Interviewer: A phenylalanine just past a loop marks this site on the target, DNA polymerase III subunit delta from Guyparkeria.

The target sequence is: MLAKPQEFEQRLARGLESLYVIGGDQPLLVQEARDGIVANAREAGCEERLRFEVDGKFDWGALESQGASLSLFASQRIIDLRMPGGKPGRVGSKALSTLAERVKGGGESDIWIVSLPRLDNQLQKSAWFKALAGAGLAVRFNDVPLAQLPAWITRRAATHGVRLERDAAELIAGRVEGNLLAAAQEIEKLALMDLEGPVDAARVAQGLANQSRVDTFALSDAVLDADRQRGLYLLSRLRAEGTEPLLILWVIARDLRALVALAGNDQAGFKKTRIPAFLARRYQARARAMPPGNWQRLLAGCAEVDRCIKGLGEGCNTADGGGRVWALLDRVMLHATRPGR

The starting minibinder, 92 residues long, is: GEDDLDAPAAEVLRLIAESDEPYELMFFTYVLRTLARRMLERGEHRFDASALGSDDPDFVEMARSIVDAALRSDFDSLTAFVFRAVARYQSR

Structure prediction before any mutation:
Amino acid sequence: MLAKPQEFEQRLARGLESLYVIGGDQPLLVQEARDGIVANAREAGCEERLRFEVDGKFDWGALESQGASLSLFASQRIIDLRMPGGKPGRVGSKALSTLAERVKGGGESDIWIVSLPRLDNQLQKSAWFKALAGAGLAVRFNDVPLAQLPAWITRRAATHGVRLERDAAELIAGRVEGNLLAAAQEIEKLALMDLEGPVDAARVAQGLANQSRVDTFALSDAVLDADRQRGLYLLSRLRAEGTEPLLILWVIARDLRALVALAGNDQAGFKKTRIPAFLARRYQARARAMPPGNWQRLLAGCAEVDRCIKGLGEGCNTADGGGRVWALLDRVMLHATRPGR
Amino acid sequence: GEDDLDAPAAEVLRLIAESDEPYELMFFTYVLRTLARRMLERGEHRFDASALGSDDPDFVEMARSIVDAALRSDFDSLTAFVFRAVARYQSR
Repeated sequence: MLAKPQEFEQRLARGLESLYVIGGDQPLLVQEARDGIVANAREAGCEERLRFEVDGKFDWGALESQGASLSLFASQRIIDLRMPGGKPGRVGSKALSTLAERVKGGGESDIWIVSLPRLDNQLQKSAWFKALAGAGLAVRFNDVPLAQLPAWITRRAATHGVRLERDAAELIAGRVEGNLLAAAQEIEKLALMDLEGPVDAARVAQGLANQSRVDTFALSDAVLDADRQRGLYLLSRLRAEGTEPLLILWVIARDLRALVALAGNDQAGFKKTRIPAFLARRYQARARAMPPGNWQRLLAGCAEVDRCIKGLGEGCNTADGGGRVWALLDRVMLHATRPGR
Repeated sequence: GEDDLDAPAAEVLRLIAESDEPYELMFFTYVLRTLARRMLERGEHRFDASALGSDDPDFVEMARSIVDAALRSDFDSLTAFVFRAVARYQSR
């Protein structure tokens, strides 16, 4: 039977089991579950981790031989077996059923983590999966529906020592629009603020206001330094602060015009940007990271953003057309911060 | 260091004085603020006005007032201060 994620957390906190079967359609949660098992195993003295990825040519015999050869002086190991296709084949099905029997009989000394993709009904009906789930702890990590996102945020914040009131959780859910990674990052930021007592929406908003306001022109530094993480972070902050997309576009497009000019040895074109001469070497260094054509295509991407701001283009002339503008800005920033090539 | 921050600041101040585009002035203000921050990190609390290379007393007064504002680490209204200072200078 499949345990719920809360039961997995409770059982992991009580101790290690010999077999974990984890899967689902939310990769962040599957990865976090795997990391939690590994961390607990290492605290218990398991230092060796053997990683296997099952494909159509996987040697199940070699896996079984390696497990059997660890005998007299070896410490307990972590066997990290990943099956992205979800189909072990006939030989693999037998090997996994044999593992399940060893675990049930108490004869398995290693910690097995079997990672699967989506656990649909057909996979769950297979004999090998039923054998593993009967012998070990099997857990399914599904995507979080938008309606359930505030409750998910509340529970996750509590694991970080942050008590969120309903309006605070709803505010965070609205800002992240279903992106679990973004929600996890917001919760970690709140935890670092070391707030006392329950956190309401006003405190969430105030915590954001207590940070220094982001200067829109810091985006130029992210582009020139090829700092993708900073560039995308700055865009998300500027969006949350209500910055006009047209100003953001002006900053990025000016940088791109300078980069196009310098990559093409167009000194007159660079001069027209009126960028101070002492900064020219910084722009020249960045311009060399990509061919002139790449910079020109990014500048064309800015024209698409401009049209969308003006209500032209698919998804740009509706009440939620602002989301499309920001998606296009994110795309331009992602490519403008490439490390080179 | 050996890197002179007065010369870059003087260049930006000349560009500010000649600017007639609001977003451009905001950009130059950001560059000047960044230079001022670096000056303060080096312990430099004064700008050498001789770097401006100008005998125009109105330009020198505008440039000094803008740099002094930037060096006081009061960034909340530096852009508005720059806009007013430039408008006054250009109206002469």

How do they meet?

Designer: Binder helices 1 and 2 surround that phenylalanine, F278, and nearby P276, while helix 2 also reaches target F217 and W250. Every residue I name above 92 belongs to the target. All structures and binding effects here are computed predictions, with no experimental measurements behind them.

Interviewer: Does F28Y/S77T gain or lose affinity?

Designer: It gains predicted affinity and becomes the current lead. Y28 keeps its ring against P276 and adds a hydrogen bond to the R274 backbone, while L15 loses its own bond there as the pose shifts. Position 77 stays off the target, so the new hydroxyl is the likelier cause.

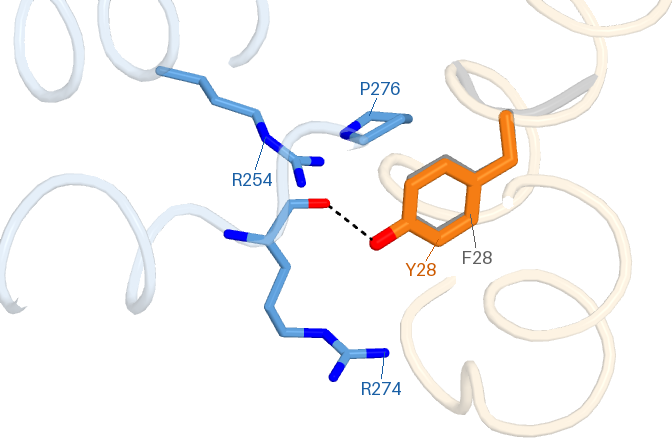
F28Y near target R254, R274 and P276, with the old binder overlaid on the new pose, the old side chain gray, the new orange and the target blue. Each close-up shows one of several predicted models, with close polar atoms joined by dashes; the text goes by what most predictions agree on, which may be fewer bonds.

Interviewer: What does E11Y/D76E do to binding?

Designer: It severely impairs predicted binding. Tyrosine still touches P276 but loses glutamate's hydrogen bonds to the A277 and F278 backbone. On helix 4, position 76 gives up its salt bridge with R213. Either loss could matter.

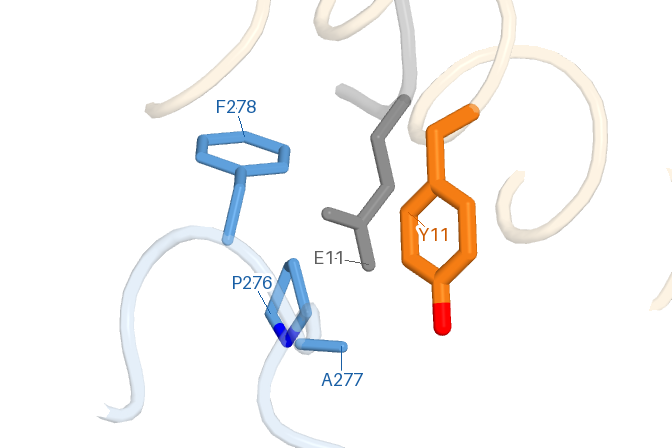
E11Y beside target P276, A277 and F278.

Interviewer: Would V12S/Y30F/A80G leave binding unaffected?

Designer: No, modelled binding drops sharply. Valine rests against F278, whereas the smaller, polar serine only grazes it. F30 keeps F217 but lacks the hydroxyl that bonds to D221. G80, off the interface, might also loosen helix 4.

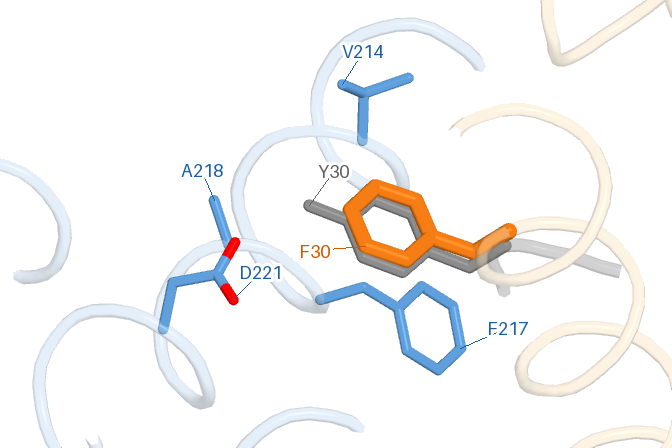
Y30F among target V214, F217, A218 and D221.

Interviewer: Would P8E/L25N/Y28W be a step backward?

Designer: Yes, a large one in the prediction. W28 lies along target residues 274 to 276 without tyrosine's hydrogen bond, and E8 puts a charge against hydrophobic F278. Position 25 has no lasting target contact, though asparagine could destabilize helix 2.

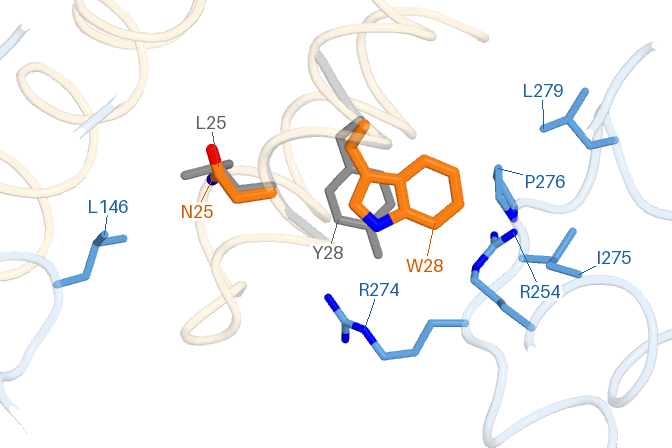
Y28W and L25N with target R274, I275 and P276.

Interviewer: Does P8M/T34K/F75L gain or lose affinity?

Designer: Neither; predicted affinity is about unchanged, so the current lead stays. Methionine, like proline, touches F278. Where threonine has no steady partner, K34 forms a salt bridge with D221, but it also approaches positive R282. Loop residue 75 keeps V214 and loses R213 and F217. Gains and losses may cancel.

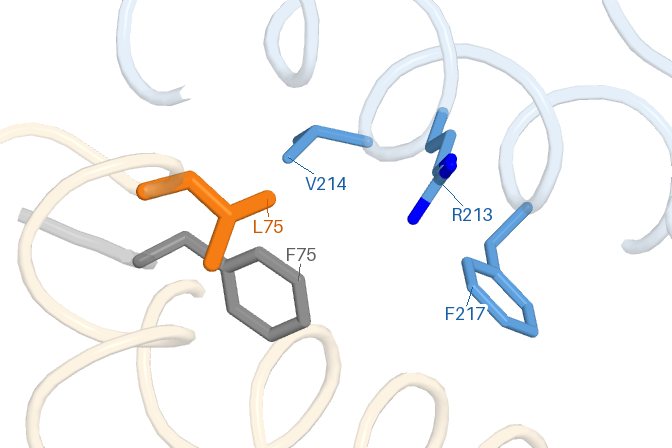
F75L beside target R213, V214 and F217.

Interviewer: Explain what E21D/M26E/A80S does.

Designer: It greatly weakens computed binding. Position 26 loses R213 and now presents a carboxylate to F217, probably a poor substitute for greasy methionine. Residue 21 only brushes W250 before and after, and residue 80 remains off the interface.

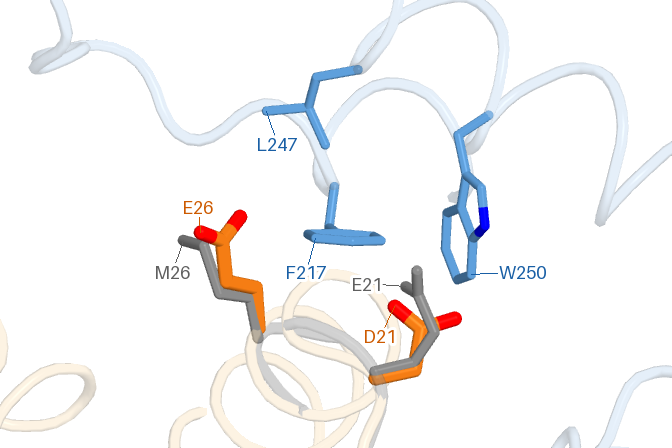
M26E and E21D near target F217, L247 and W250, with the old binder overlaid.

Interviewer: Is binding unaffected by E11M/D76E/R84H?

Designer: No, it is predicted to drop. M11 lies against P276, A277 and F278 but cannot replace glutamate's hydrogen bonds. E76 keeps the R213 salt bridge this time, and position 84 has no steady contact, so suspicion falls on position 11.

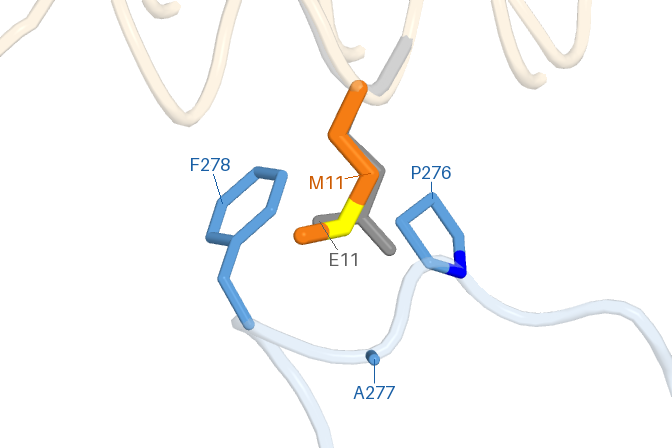
E11M near target P276, A277 and F278, with the old binder overlaid.

Interviewer: Would E11Y/E18Q set the binder back?

Designer: Yes, predicted binding worsens. Y11 again forfeits the backbone bonds, while Q18 loses only a faint touch on R274. Glutamate at 11 probably suits the start of this target helix, where exposed backbone amides welcome a negative charge.

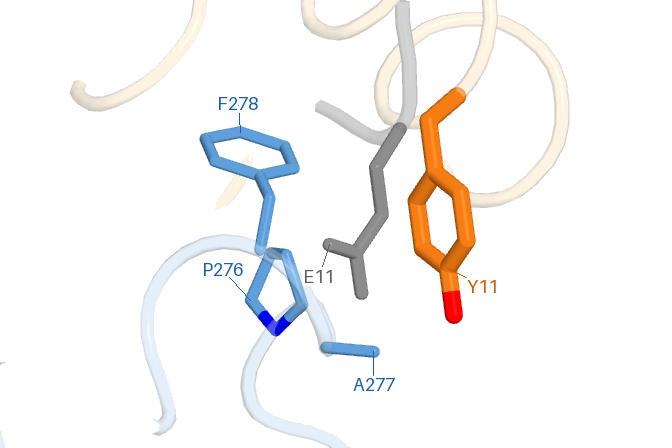
E11Y with target P276, A277 and F278.

Interviewer: Tell me whether P8M/F27G/T34K gains or loses affinity.

Designer: It gains predicted affinity, and all three changes enter the current lead. M8 keeps F278, and K34 again pairs with D221 near R282. F27 contacts F217, W250, R254 and P276, whereas glycine hardly reaches F217. Yet the pose shifts, and Y30 settles against D215, A218 and D221. Removing the ring may let helix 2 seat better. The earlier tie with P8M/T34K/F75L points toward F27G, though no design isolates it.

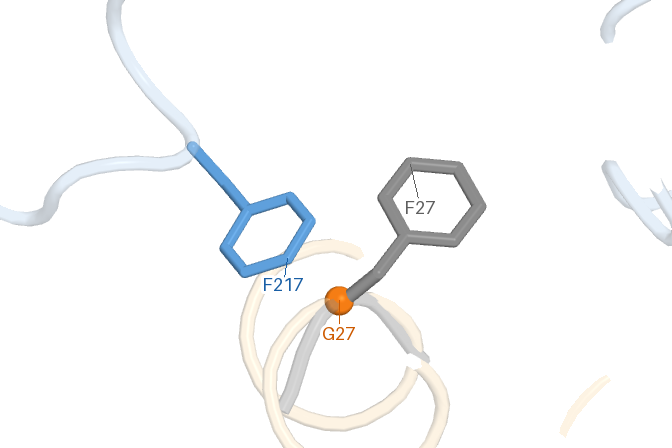
F27G near target F217, with the old binder overlaid.

Interviewer: How does Y23V/Y30M affect binding?

Designer: It badly impairs modelled binding. V23 still touches L247 and W250, but M30 retains only F217, losing D215, A218 and the hydrogen bond to D221. The salt bridge from R33 to D215 also goes. This partly polar patch seems to suit a ring bearing a hydroxyl.

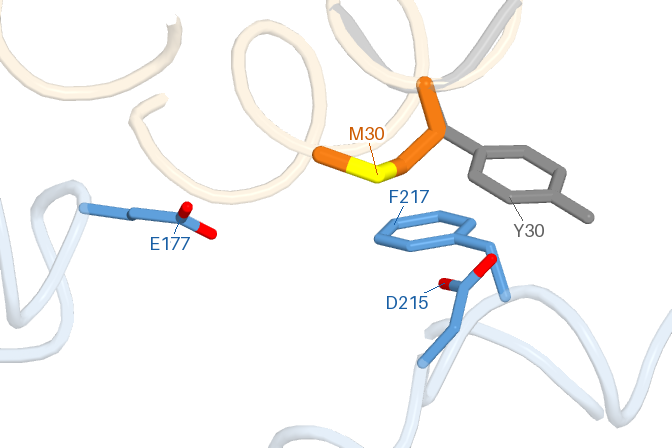
Y30M near target E177, D215 and F217, with the old binder overlaid.

Interviewer: Would E44Q/F75L leave binding as it is?

Designer: Yes, essentially, in the prediction, and the current lead stands. Neither loop position holds the target beforehand. L75 picks up D215, while Y30 loses some packing against D221, perhaps an even trade.

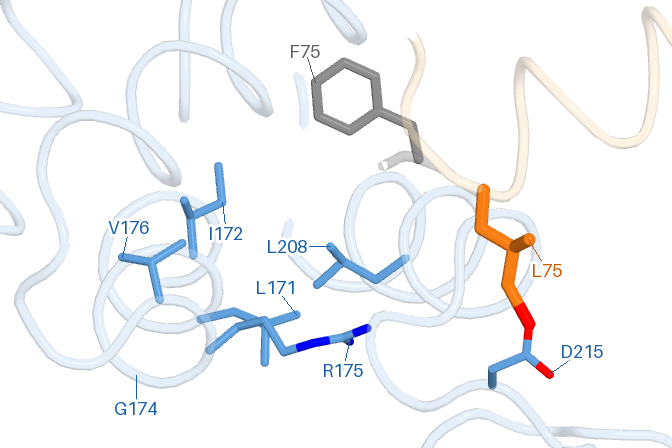
F75L with target R175, L208 and D215.

Interviewer: Is E18A/F75W a step backward?

Designer: No, predicted binding stands about still, and neither change is kept. Alanine skims R274 just as glutamate does, and neither ring at 75 finds a steady partner.

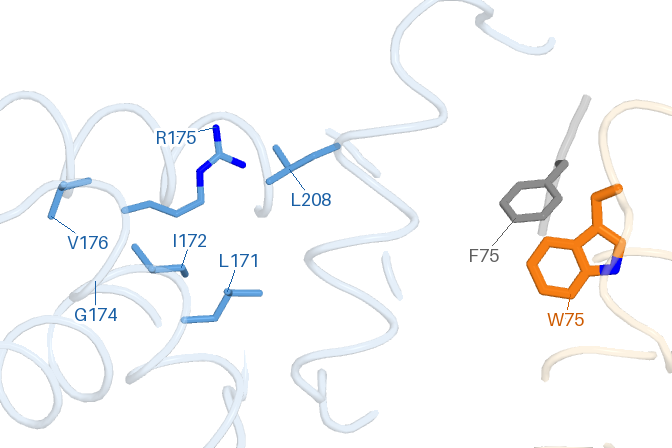
F75W with target L171, R175 and L208.

Interviewer: Does affinity rise or fall with E11L/S73D?

Designer: It is predicted to fall steeply. No reliable pose emerges, so the new contacts are unknown. Leucine cannot make glutamate's bond to the A277 backbone, a plausible cause, since loop residue S73 has no steady contact to lose.

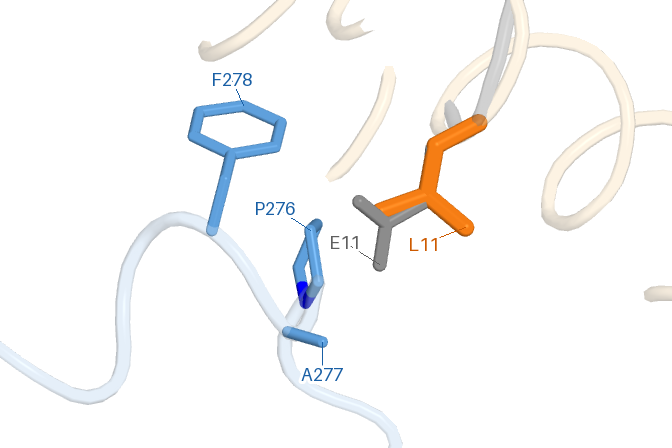
E11L placed on the earlier pose, near target P276, A277 and F278.

Interviewer: What does E11D/Y28K/F75L do?

Designer: It strongly impairs predicted binding, and the binder's placement is uncertain. Aspartate keeps the charge but may be too short to reach A277, while lysine removes the tyrosine that meets R274 and P276. Their effects cannot be separated.

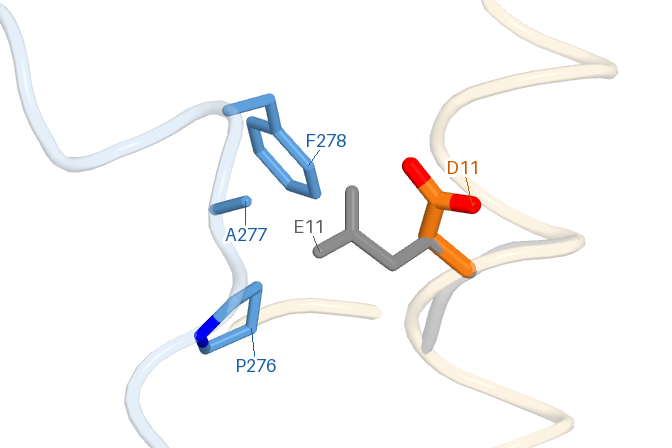
E11D placed on the earlier pose, beside target P276, A277 and F278.

Interviewer: Is it true that M8V/T79K/R84M leaves binding unaffected?

Designer: No, computed binding falls a long way, with no trustworthy pose. Valine may reach F278 less well than methionine. Positions 79 and 84 have no steady target contacts in the current lead, so the contacts leave this large loss mostly unexplained.

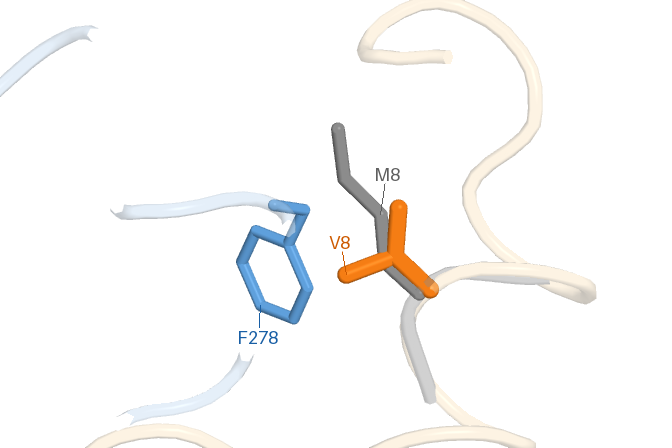
M8V placed on the earlier pose, near target F278.

Interviewer: Would Y23I/S73L be a setback?

Designer: Yes, a large predicted one. Isoleucine still meets L247 and W250, and residue 73 stays clear, but the pose moves and Y30 loses packing against D215 and D221. The broad Y23 ring may help position all of helix 2.

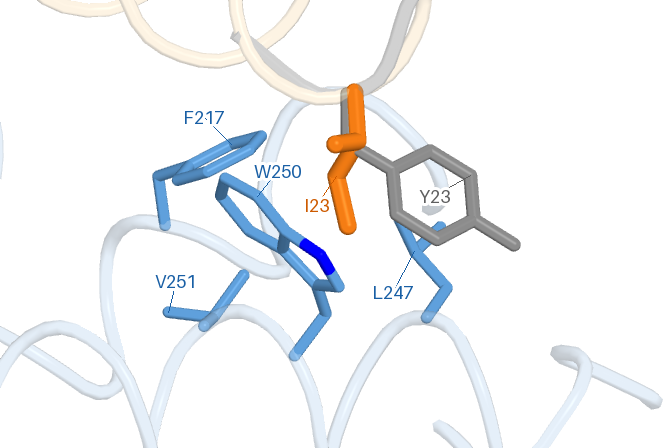
Y23I near target F217, L247, W250 and V251, with the old binder overlaid.

Interviewer: Does E11M/L15V/E21R gain or lose affinity?

Designer: It loses a great deal of predicted affinity, and the pose is unresolved. Methionine removes the carboxylate that bonds to A277, and valine shortens the side chain resting on P276. Both could contribute, as could reversing the charge at 21, although E21 has no steady target partner.

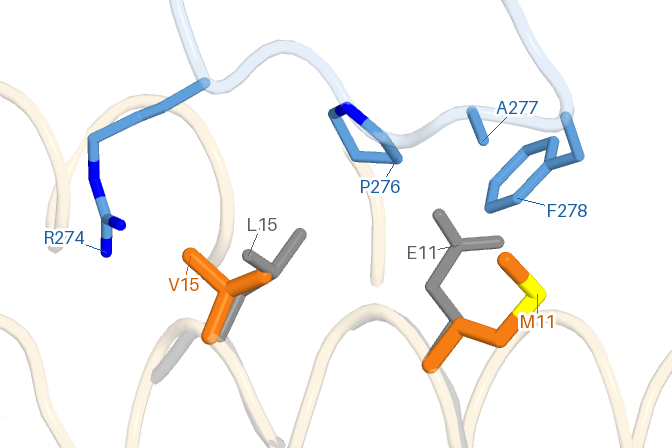
E11M and L15V placed on the earlier pose, near target R274, P276, A277 and F278.

Interviewer: Which design comes out best overall?

Designer: The one carrying P8M/F27G/F28Y/T34K/S77T, which has a confidently modelled interface and better predicted binding than the start.

Its sequence is: GEDDLDAMAAEVLRLIAESDEPYELMGYTYVLRKLARRMLERGEHRFDASALGSDDPDFVEMARSIVDAALRSDFDTLTAFVFRAVARYQSR

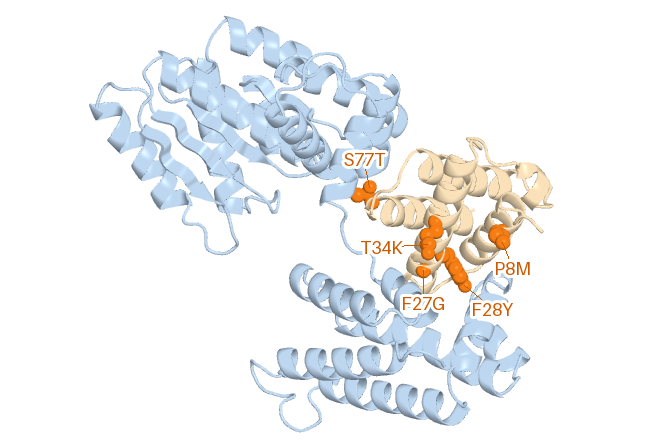
The whole final complex, with the target pale blue, the binder pale orange and side chains that differ from the start as orange spheres.

Interviewer: So what does this target want from a binder?

Designer: The predictions favor hydrophobic packing pinned by well-placed hydrogen bonds. Around target P276 and F278, that means nonpolar M8, V12, L15, V31 and L35, with E11 bonding to the A277 backbone and Y28 to that of R274. Further across the site, they favor an aromatic Y23 on L247 and W250, nonpolar M26 on F217, and Y30 spanning F217 and D221, possibly helped by a tiny residue at 27. Salt bridges join E24 to R274, R33 to D215 and K34 to D221.

Since the changes come in groups, individual blame is an inference. Still, every design that replaces E11, Y23, Y28 or Y30 loses predicted affinity, and the predictions also discourage small polar or acidic side chains against the rings of F217 and F278.